Mutating a nanobody against an unannotated actinomycete protein

The target, an unannotated protein from an Actinomycetes bacterium, possibly a single domain of it: MEPLRWALMEASSLNIHQVSFTSSLANTAIDAAERELHVRYGPFAELPGLEASTFEPPTGVFLVATNSLGVVGGVGVRGITPHIGEVKRLWVHDEARRQGVASSLMSAVEEASCDLGFSMLVLETGPLQPEAVSLYHSLGFDQVDELPVSVSTHHEAIRFTKQIRA

The starting nanobody, numbered sequentially rather than by an antibody scheme: EVQLAESGGGLVEPGGSLRLSCAASGRTLEIYAMGWGRQAPGKQRELVATILKDGTTKYVDSVKGRFTISRDNAKNTVYLQMNSLKPEDTAVYYCNARITGGGDWIFDSWGQGTQVTVSS

This is the structural model for those sequences.
Amino acid sequence: MEPLRWALMEASSLNIHQVSFTSSLANTAIDAAERELHVRYGPFAELPGLEASTFEPPTGVFLVATNSLGVVGGVGVRGITPHIGEVKRLWVHDEARRQGVASSLMSAVEEASCDLGFSMLVLETGPLQPEAVSLYHSLGFDQVDELPVSVSTHHEAIRFTKQIRA
Amino acid sequence: EVQLAESGGGLVEPGGSLRLSCAASGRTLEIYAMGWGRQAPGKQRELVATILKDGTTKYVDSVKGRFTISRDNAKNTVYLQMNSLKPEDTAVYYCNARITGGGDWIFDSWGQGTQVTVSS
């Protein structure tokens, strides 16, 4: 049996759609992201719980990417102000990386964010995630020293903004 | 940029005790989960104890009941009390400061290490 034949996946074969944050598909994506952190950083890599209502319309949204093999990615956005959304929980299955899944998810969440009335997206990432930093630059995000609305006090955070068409 | 400096290592007989200290500078400790890792010769470094911002402590099984991590945010210092030491505890011990950035990213900072040798 070959349980990880992800080399057959293509970004163009993806289905990206909104799901309830509490759905089994969203839980699959969130649980997978947590397991990868635990494997990478060992025991004690606990994540704070997310408030499910903040990732539901009209104040937010959660998206999953699926293909014939299952859930291969996820991303959410939640409102920080009526016009500013924060991107959270971007994850792509390890075997699906560098196949455009992250770019497709981010494009979809940007469209969904415009539909929710956001005119700007903000996010934080870390200095140990250079692939994420490169991705956000390539997607037209601007790296900034401080966000227009603070979402954390972490000095180590790398912060991005993007104006979107509301 | 948090900077971590360990002290308190040394040579101790089996069954003995040591207390390690980790002084932090550059940042206050309040925003970090703090921890201690160790690296024995020829092995990968492993995190063996952690103390969260709210004071919750966690340990790997091999040290549970023998090691106690504590933090003093006013002194910007973390401690590891090591009791009932065994030869297999011999390692370089490293202080760790970790951020789990809202669940979306992790940052680790490690000190330079202090040697603990348990030998008769």

All structures and outcomes here are computed predictions, not laboratory measurements.

The first step, I31D in the binder's CDR1, comes out ahead in the prediction. Ile31 only grazes the target's His154 and Glu156, and Asp31 grazes His154 alone. These contacts do not explain the gain, though a polar side chain may suit such a lightly engaged position. This design becomes the reference, on which further mutations are made.

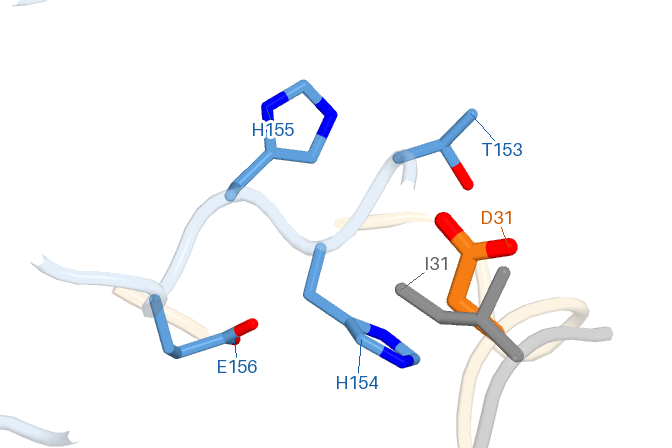
I31D beside target residues Thr153 to Glu156, with the old side chain gray, the new one orange and the target blue. Each close-up shows one of several predicted models, with close polar atoms joined by dashes; the discussion ignores those that don't recur across predictions.

Y59D/T100Y leaves predicted affinity about level. In CDR3, Thr100 only brushes the target's Glu46, whereas Tyr100 hydrogen-bonds to the backbone of the target's Phe44. CDR2 position 59 stays at the fringe of Phe44. Elsewhere, binder Tyr32 stops packing on target Glu156, and binder Gly103 loses a backbone bond to target Arg89. Gains and losses may cancel, and the reference stands.

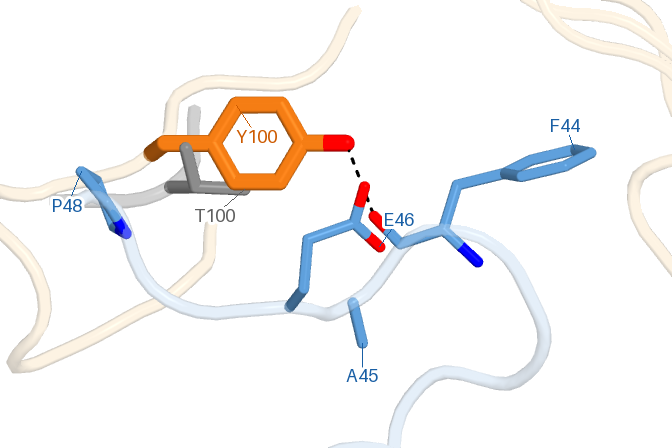
T100Y with the target's Phe44, Ala45, Glu46 and Pro48.

I99M, in CDR3, is expected to reduce affinity. Ile99 packs against the target's His154 and Glu156, but Met99 keeps only His154. The binder shifts, gaining some packing elsewhere while its Arg27 and Tyr32 lose their hold on target His155 and Glu156. Branched isoleucine may brace this region better than flexible methionine, and it stays.

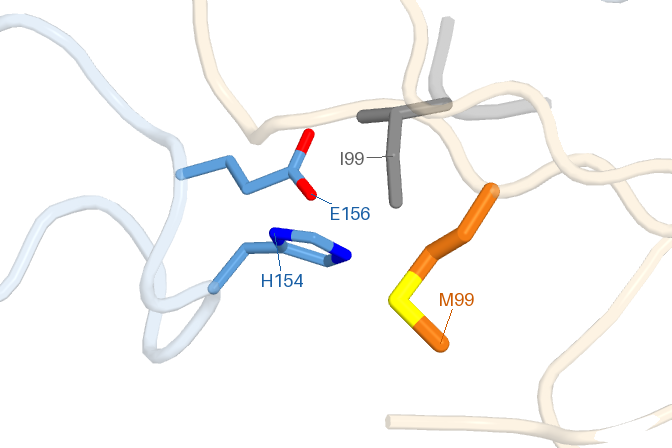
I99M with the target's His154 and Glu156.

With T100Y/F107Y, the design comes out ahead in the prediction. Tyr100 again bonds to the target's Phe44 backbone, while Tyr107 keeps the packing that Phe107 had on target Pro127, Leu128 and Glu156. Binder Val60 and Arg98 now engage target Pro43, and binder Asp104 gains a backbone bond to target Gln129, although several links to target Arg89 disappear. Neither mutation is tested alone, so the credit belongs to the pair. Both join I31D in the reference.

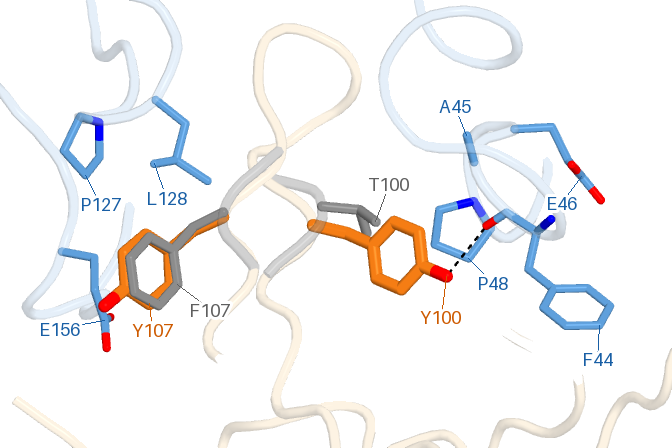
T100Y/F107Y with the target's Phe44 to Glu46, Pro127, Leu128 and Glu156.

R98S, in CDR3, falls far behind in the prediction. Arg98 hydrogen-bonds to the target backbone at Tyr41 and Pro43, whereas Ser98 hardly reaches Tyr41. The pose moves, and binder Val60 and Tyr100 lose their contacts with target Pro43 and Phe44. Arginine's long reach and several hydrogen-bond donors probably anchor this side of the interface, so it is retained.

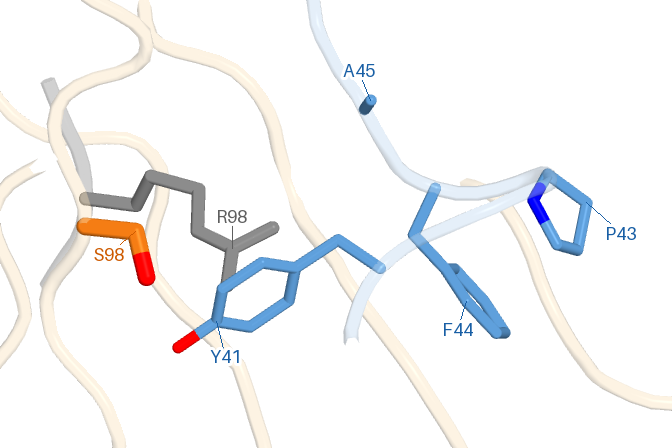
R98S with the target's Tyr41, Pro43, Phe44 and Ala45.

A large drop in affinity is predicted for Y59F/I99L/W105F. Phe59 remains peripheral, and Leu99 still packs on the target's His154. In CDR3, Phe105 keeps tryptophan's contacts with target Thr125, Gly126, His154 and Ala157 and adds Glu124. However, binder Tyr32 lets go of target Glu156, and binder Ile106 loses its backbone bond to target Gln129. The smaller ring or the differently branched leucine may unsettle the neighboring residues, but their effects cannot be separated. None is kept.

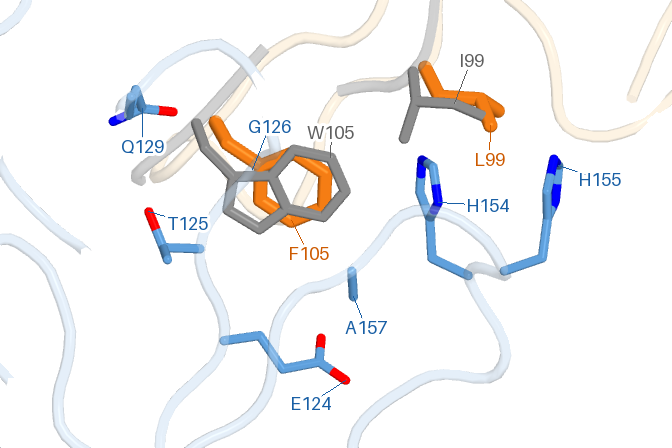
I99L and W105F with the target's Glu124 to Gly126, His154 and Ala157.

I99L/I106V also comes out far behind in the prediction. Leu99 now packs on the target's Glu156 instead of His154. Ile106, in CDR3, packs on target Tyr41 and Ala45 and makes backbone bonds to Tyr41 and Gln129, while Val106 retains only the Tyr41 packing. Binder Val60 and Arg98 also lose target Pro43. Valine may be too short to seat the loop, though leucine could share the blame. Both isoleucines stay.

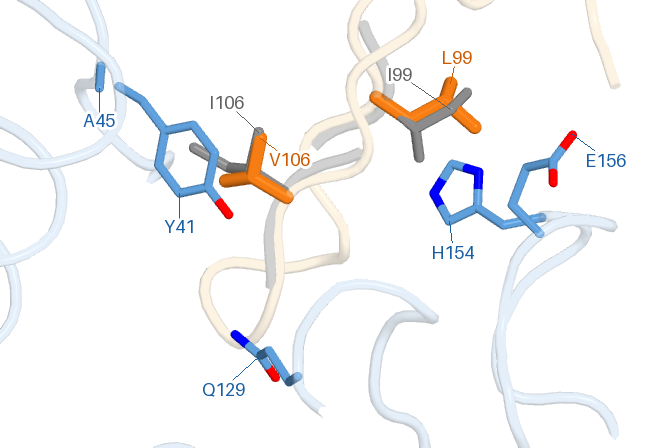
I99L/I106V with the target's Tyr41, Ala45, Gln129, His154 and Glu156.

D31H/K53R is expected to reduce affinity sharply. Neither original residue has a steady contact in the reference. His31 packs on and hydrogen-bonds to the target's His155, and Arg53, in CDR2, grazes His154. Despite new salt bridges elsewhere, binder Val60 and Arg98 lose target Pro43, and binder Asp104 loses target Gln129. Contacts gained on one side may come at the expense of the other, and the pair is dropped.

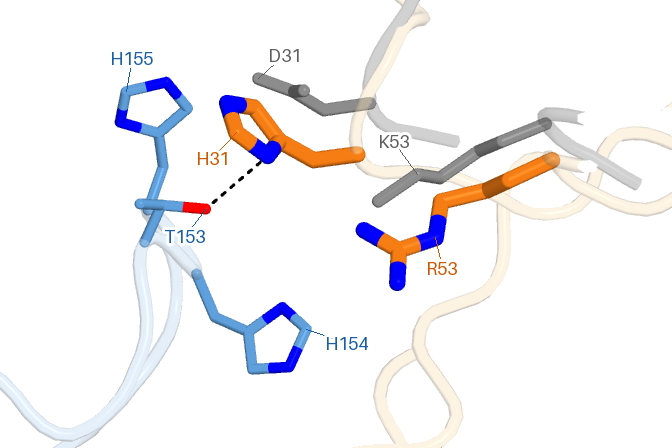
D31H/K53R with the target's Thr153, His154 and His155.

G102E/W105M lands far behind in the prediction, with no reliable binding pose. In the reference, Gly102 bonds through its backbone to the target's Lys88, and Trp105 lies against target Thr125, Gly126, His154 and Ala157. Glutamate may crowd the CDR3 loop, and methionine lacks tryptophan's broad, flat surface, but without a pose these remain guesses. The reference is unchanged.

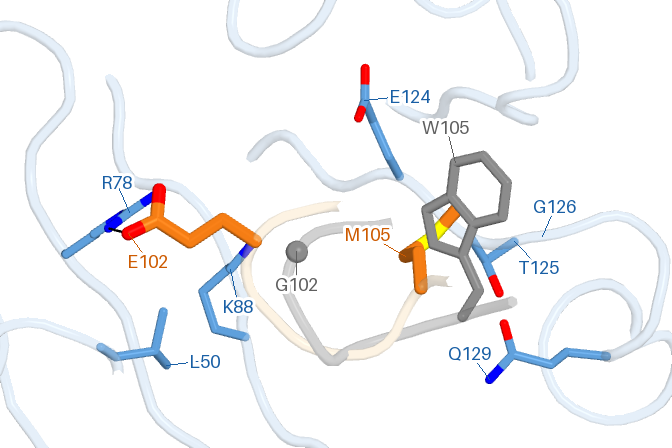
G102E/W105M with the target's Lys88, Glu124, Thr125 and Gly126.

D31H/T50I/Y59D is expected to enhance affinity. His31, like Asp31, makes no steady contact here, and Asp59, like Tyr59, only skims the target's Phe44. In CDR2, Ile50 packs on Phe44 as Thr50 did. A fully nonpolar side chain plausibly suits that aromatic ring better, but the contacts are unchanged and no single mutation can be credited. All three enter the reference, alongside Tyr100 and Tyr107.

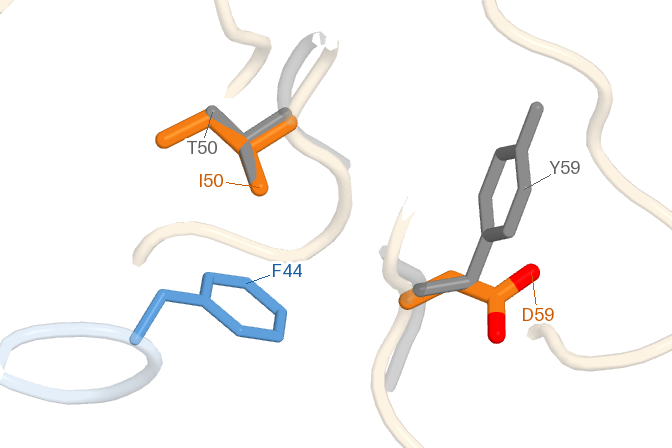
T50I and Y59D with the target's Phe44.

Y32R/L52I/Y100F comes out far behind in the prediction and yields no dependable pose. In the reference, Tyr32 hydrogen-bonds to the target's Glu156, while Leu52 has no steady partner. Tyr100 bonds to the target's Phe44 backbone, packs on its Ala45 and Leu47, and makes a backbone bond to its His154. Phenylalanine lacks the hydroxyl that probably reaches Phe44, and arginine may not reproduce the geometry of Tyr32 despite complementing the charge of Glu156. The set is discarded.

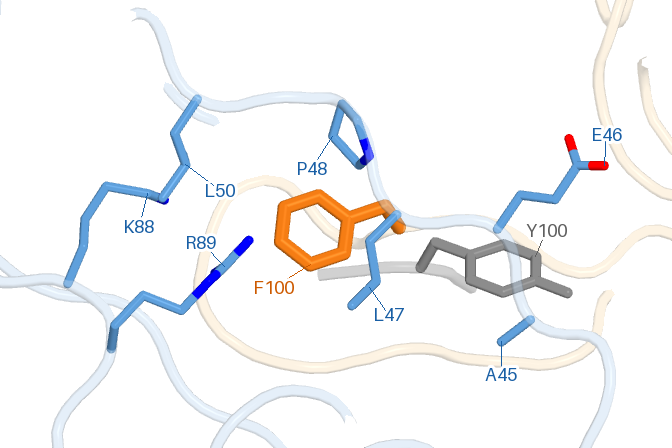
Y100F with the target's Ala45, Glu46, Leu47 and Pro48.

For R98M, the expected reduction in affinity is large. Methionine is long but cannot replace arginine's bonds to the target's Tyr41 and Pro43 backbone, and it finds no steady contact. The binder shifts, and its Arg27, Val60 and Tyr100 all lose contacts. Together with R98S, this suggests that the position needs hydrogen bonding as well as length. Arg98 stays.

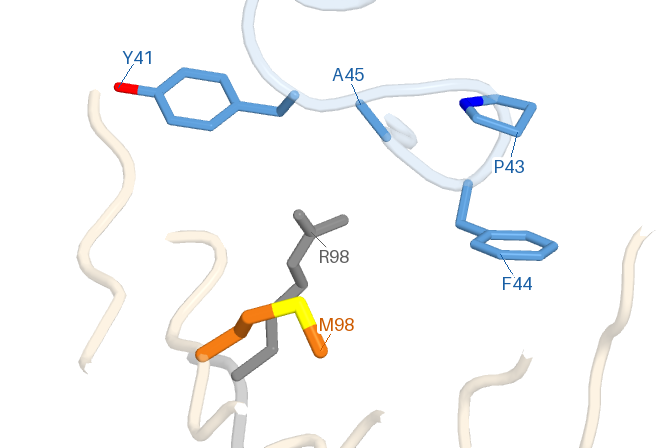
R98M with the target's Tyr41, Pro43, Phe44 and Ala45.

Y32N/L52V/D104Y is predicted to reduce affinity greatly, leaving no credible pose. Asp104, in CDR3, packs on and forms a salt bridge with the target's Lys88, and also hydrogen-bonds with target Arg89 and Gln129. Tyrosine removes the negative charge facing this basic patch, while Asn32 may be too short to reach target Glu156. Either could matter, as could Val52, and none is carried forward.

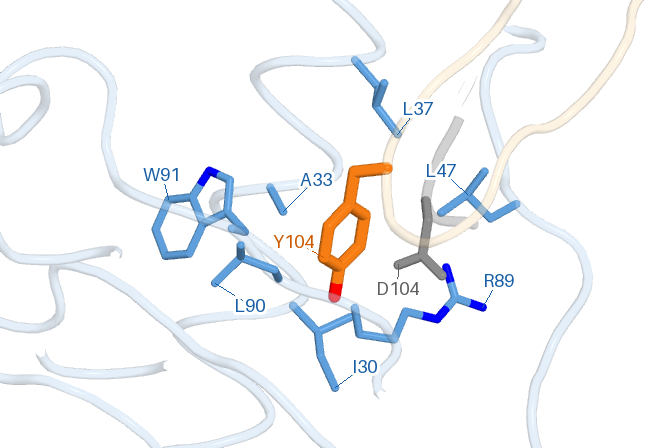
D104Y with the target's Leu37, Leu47, Arg89, Leu90 and Trp91.

R98K/Y100M/Y107S likewise trails far behind in the prediction, without a trustworthy pose. Lysine keeps the charge at position 98 but not the guanidinium group suited to bridging the target's Tyr41 and Pro43 backbone. Met100 gives up a ring and a hydroxyl, and Ser107 removes the ring that lay on target Pro127, Leu128 and Glu156. With three contact sites altered together, the cause is unresolved. The reference holds.

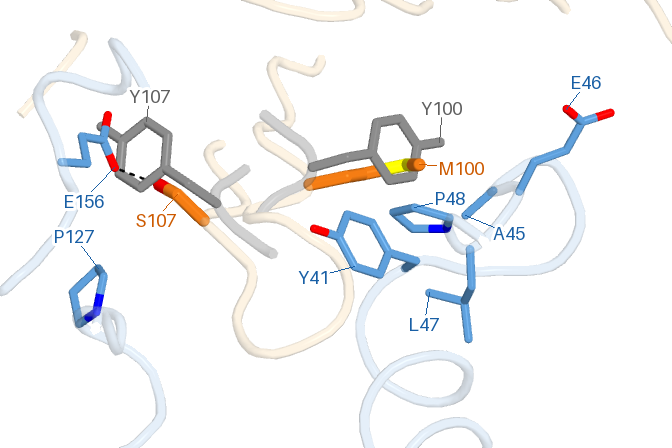
Y100M and Y107S with the target's Tyr41, Ala45, Leu47, Pro127 and Glu156.

G102S comes out behind in the prediction. Ser102 preserves the backbone bond to the target's Lys88, yet binder Tyr100 stops packing on target Leu47 and binder Asp104 loses its bond to target Gln129. Even a small side chain may disturb the loop's shape, which would also fit the earlier result with glutamate. Glycine is kept.

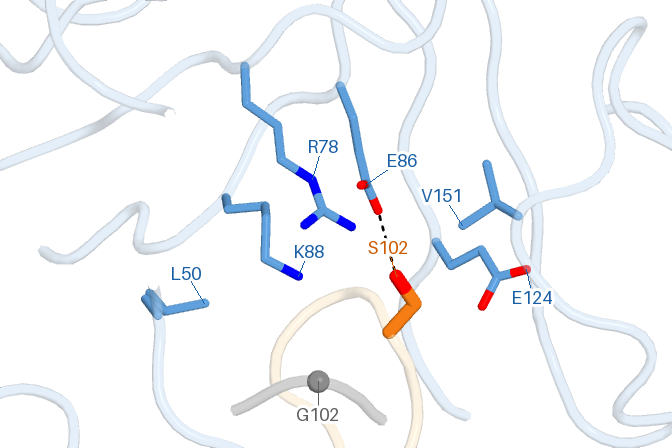
G102S with the target's Leu50, Arg78, Glu86 and Lys88.

L52K/Y100D/D108E is expected to reduce affinity substantially. Lys52 gains packing on the target's Glu46, and Glu108 stays marginal, as Asp108 was. Asp100 packs only on target Pro48, giving up all of tyrosine's contacts. The pose shifts, and although new contacts form, binder Arg27, Tyr32 and Val60 lose theirs. A short, charged side chain probably fits poorly by the target's nonpolar Ala45 and Leu47, though it is not tested alone. These mutations are set aside.

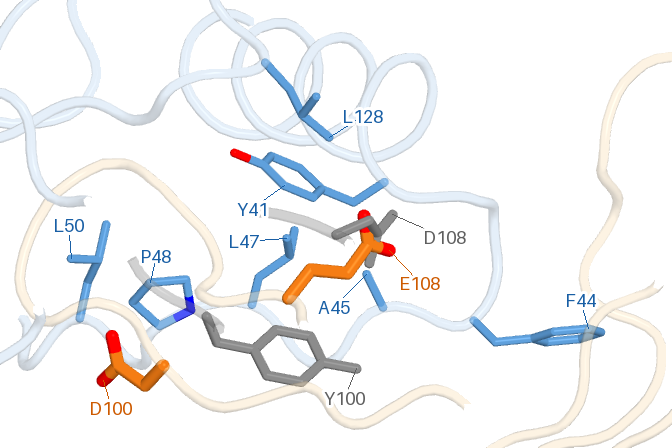
Y100D and D108E with the target's Tyr41, Phe44, Ala45, Leu47, Pro48 and Leu128.

The best design overall carries I31H/T50I/Y59D/T100Y/F107Y. It comes out far ahead of the start in the prediction, with a confidently modelled interface.

Its sequence is: EVQLAESGGGLVEPGGSLRLSCAASGRTLEHYAMGWGRQAPGKQRELVAIILKDGTTKDVDSVKGRFTISRDNAKNTVYLQMNSLKPEDTAVYYCNARIYGGGDWIYDSWGQGTQVTVSS

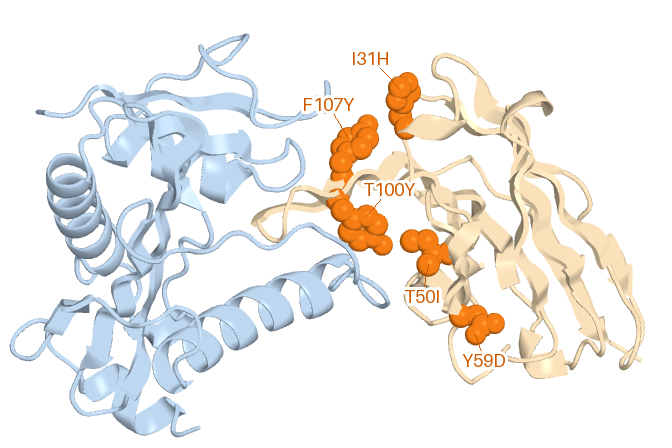
The whole final complex, with the target pale blue, the binder pale orange and the side chains that differ from the start as orange spheres.

The predictions favor a binder whose CDR3 carries most of the interface. At the target's stretch from Tyr41 to Leu47, they favor Arg98 and Tyr100 for hydrogen bonds to the backbone, with nonpolar packing from binder Leu47, Ile50, Val60 and Ile106. Near target Lys88, they favor a glycine at binder position 102 and an acidic Asp104. Across target Thr125 to Leu128 and His154 to Ala157, they favor the large rings of Trp105 and Tyr107, the branched Ile99, and CDR1 support from Arg27 and Tyr32. Peripheral binder positions 31 and 59 accept polar residues.

The clearest changes to avoid, each tested alone, are serine or methionine at 98, methionine at 99 and serine at 102. Combinations that replace the contacting aromatics, Asp104 or Ile106 with other chemistry or smaller side chains also fare poorly. In these predictions, new contacts do not make up for losing the hold on the target's Pro43 and Phe44.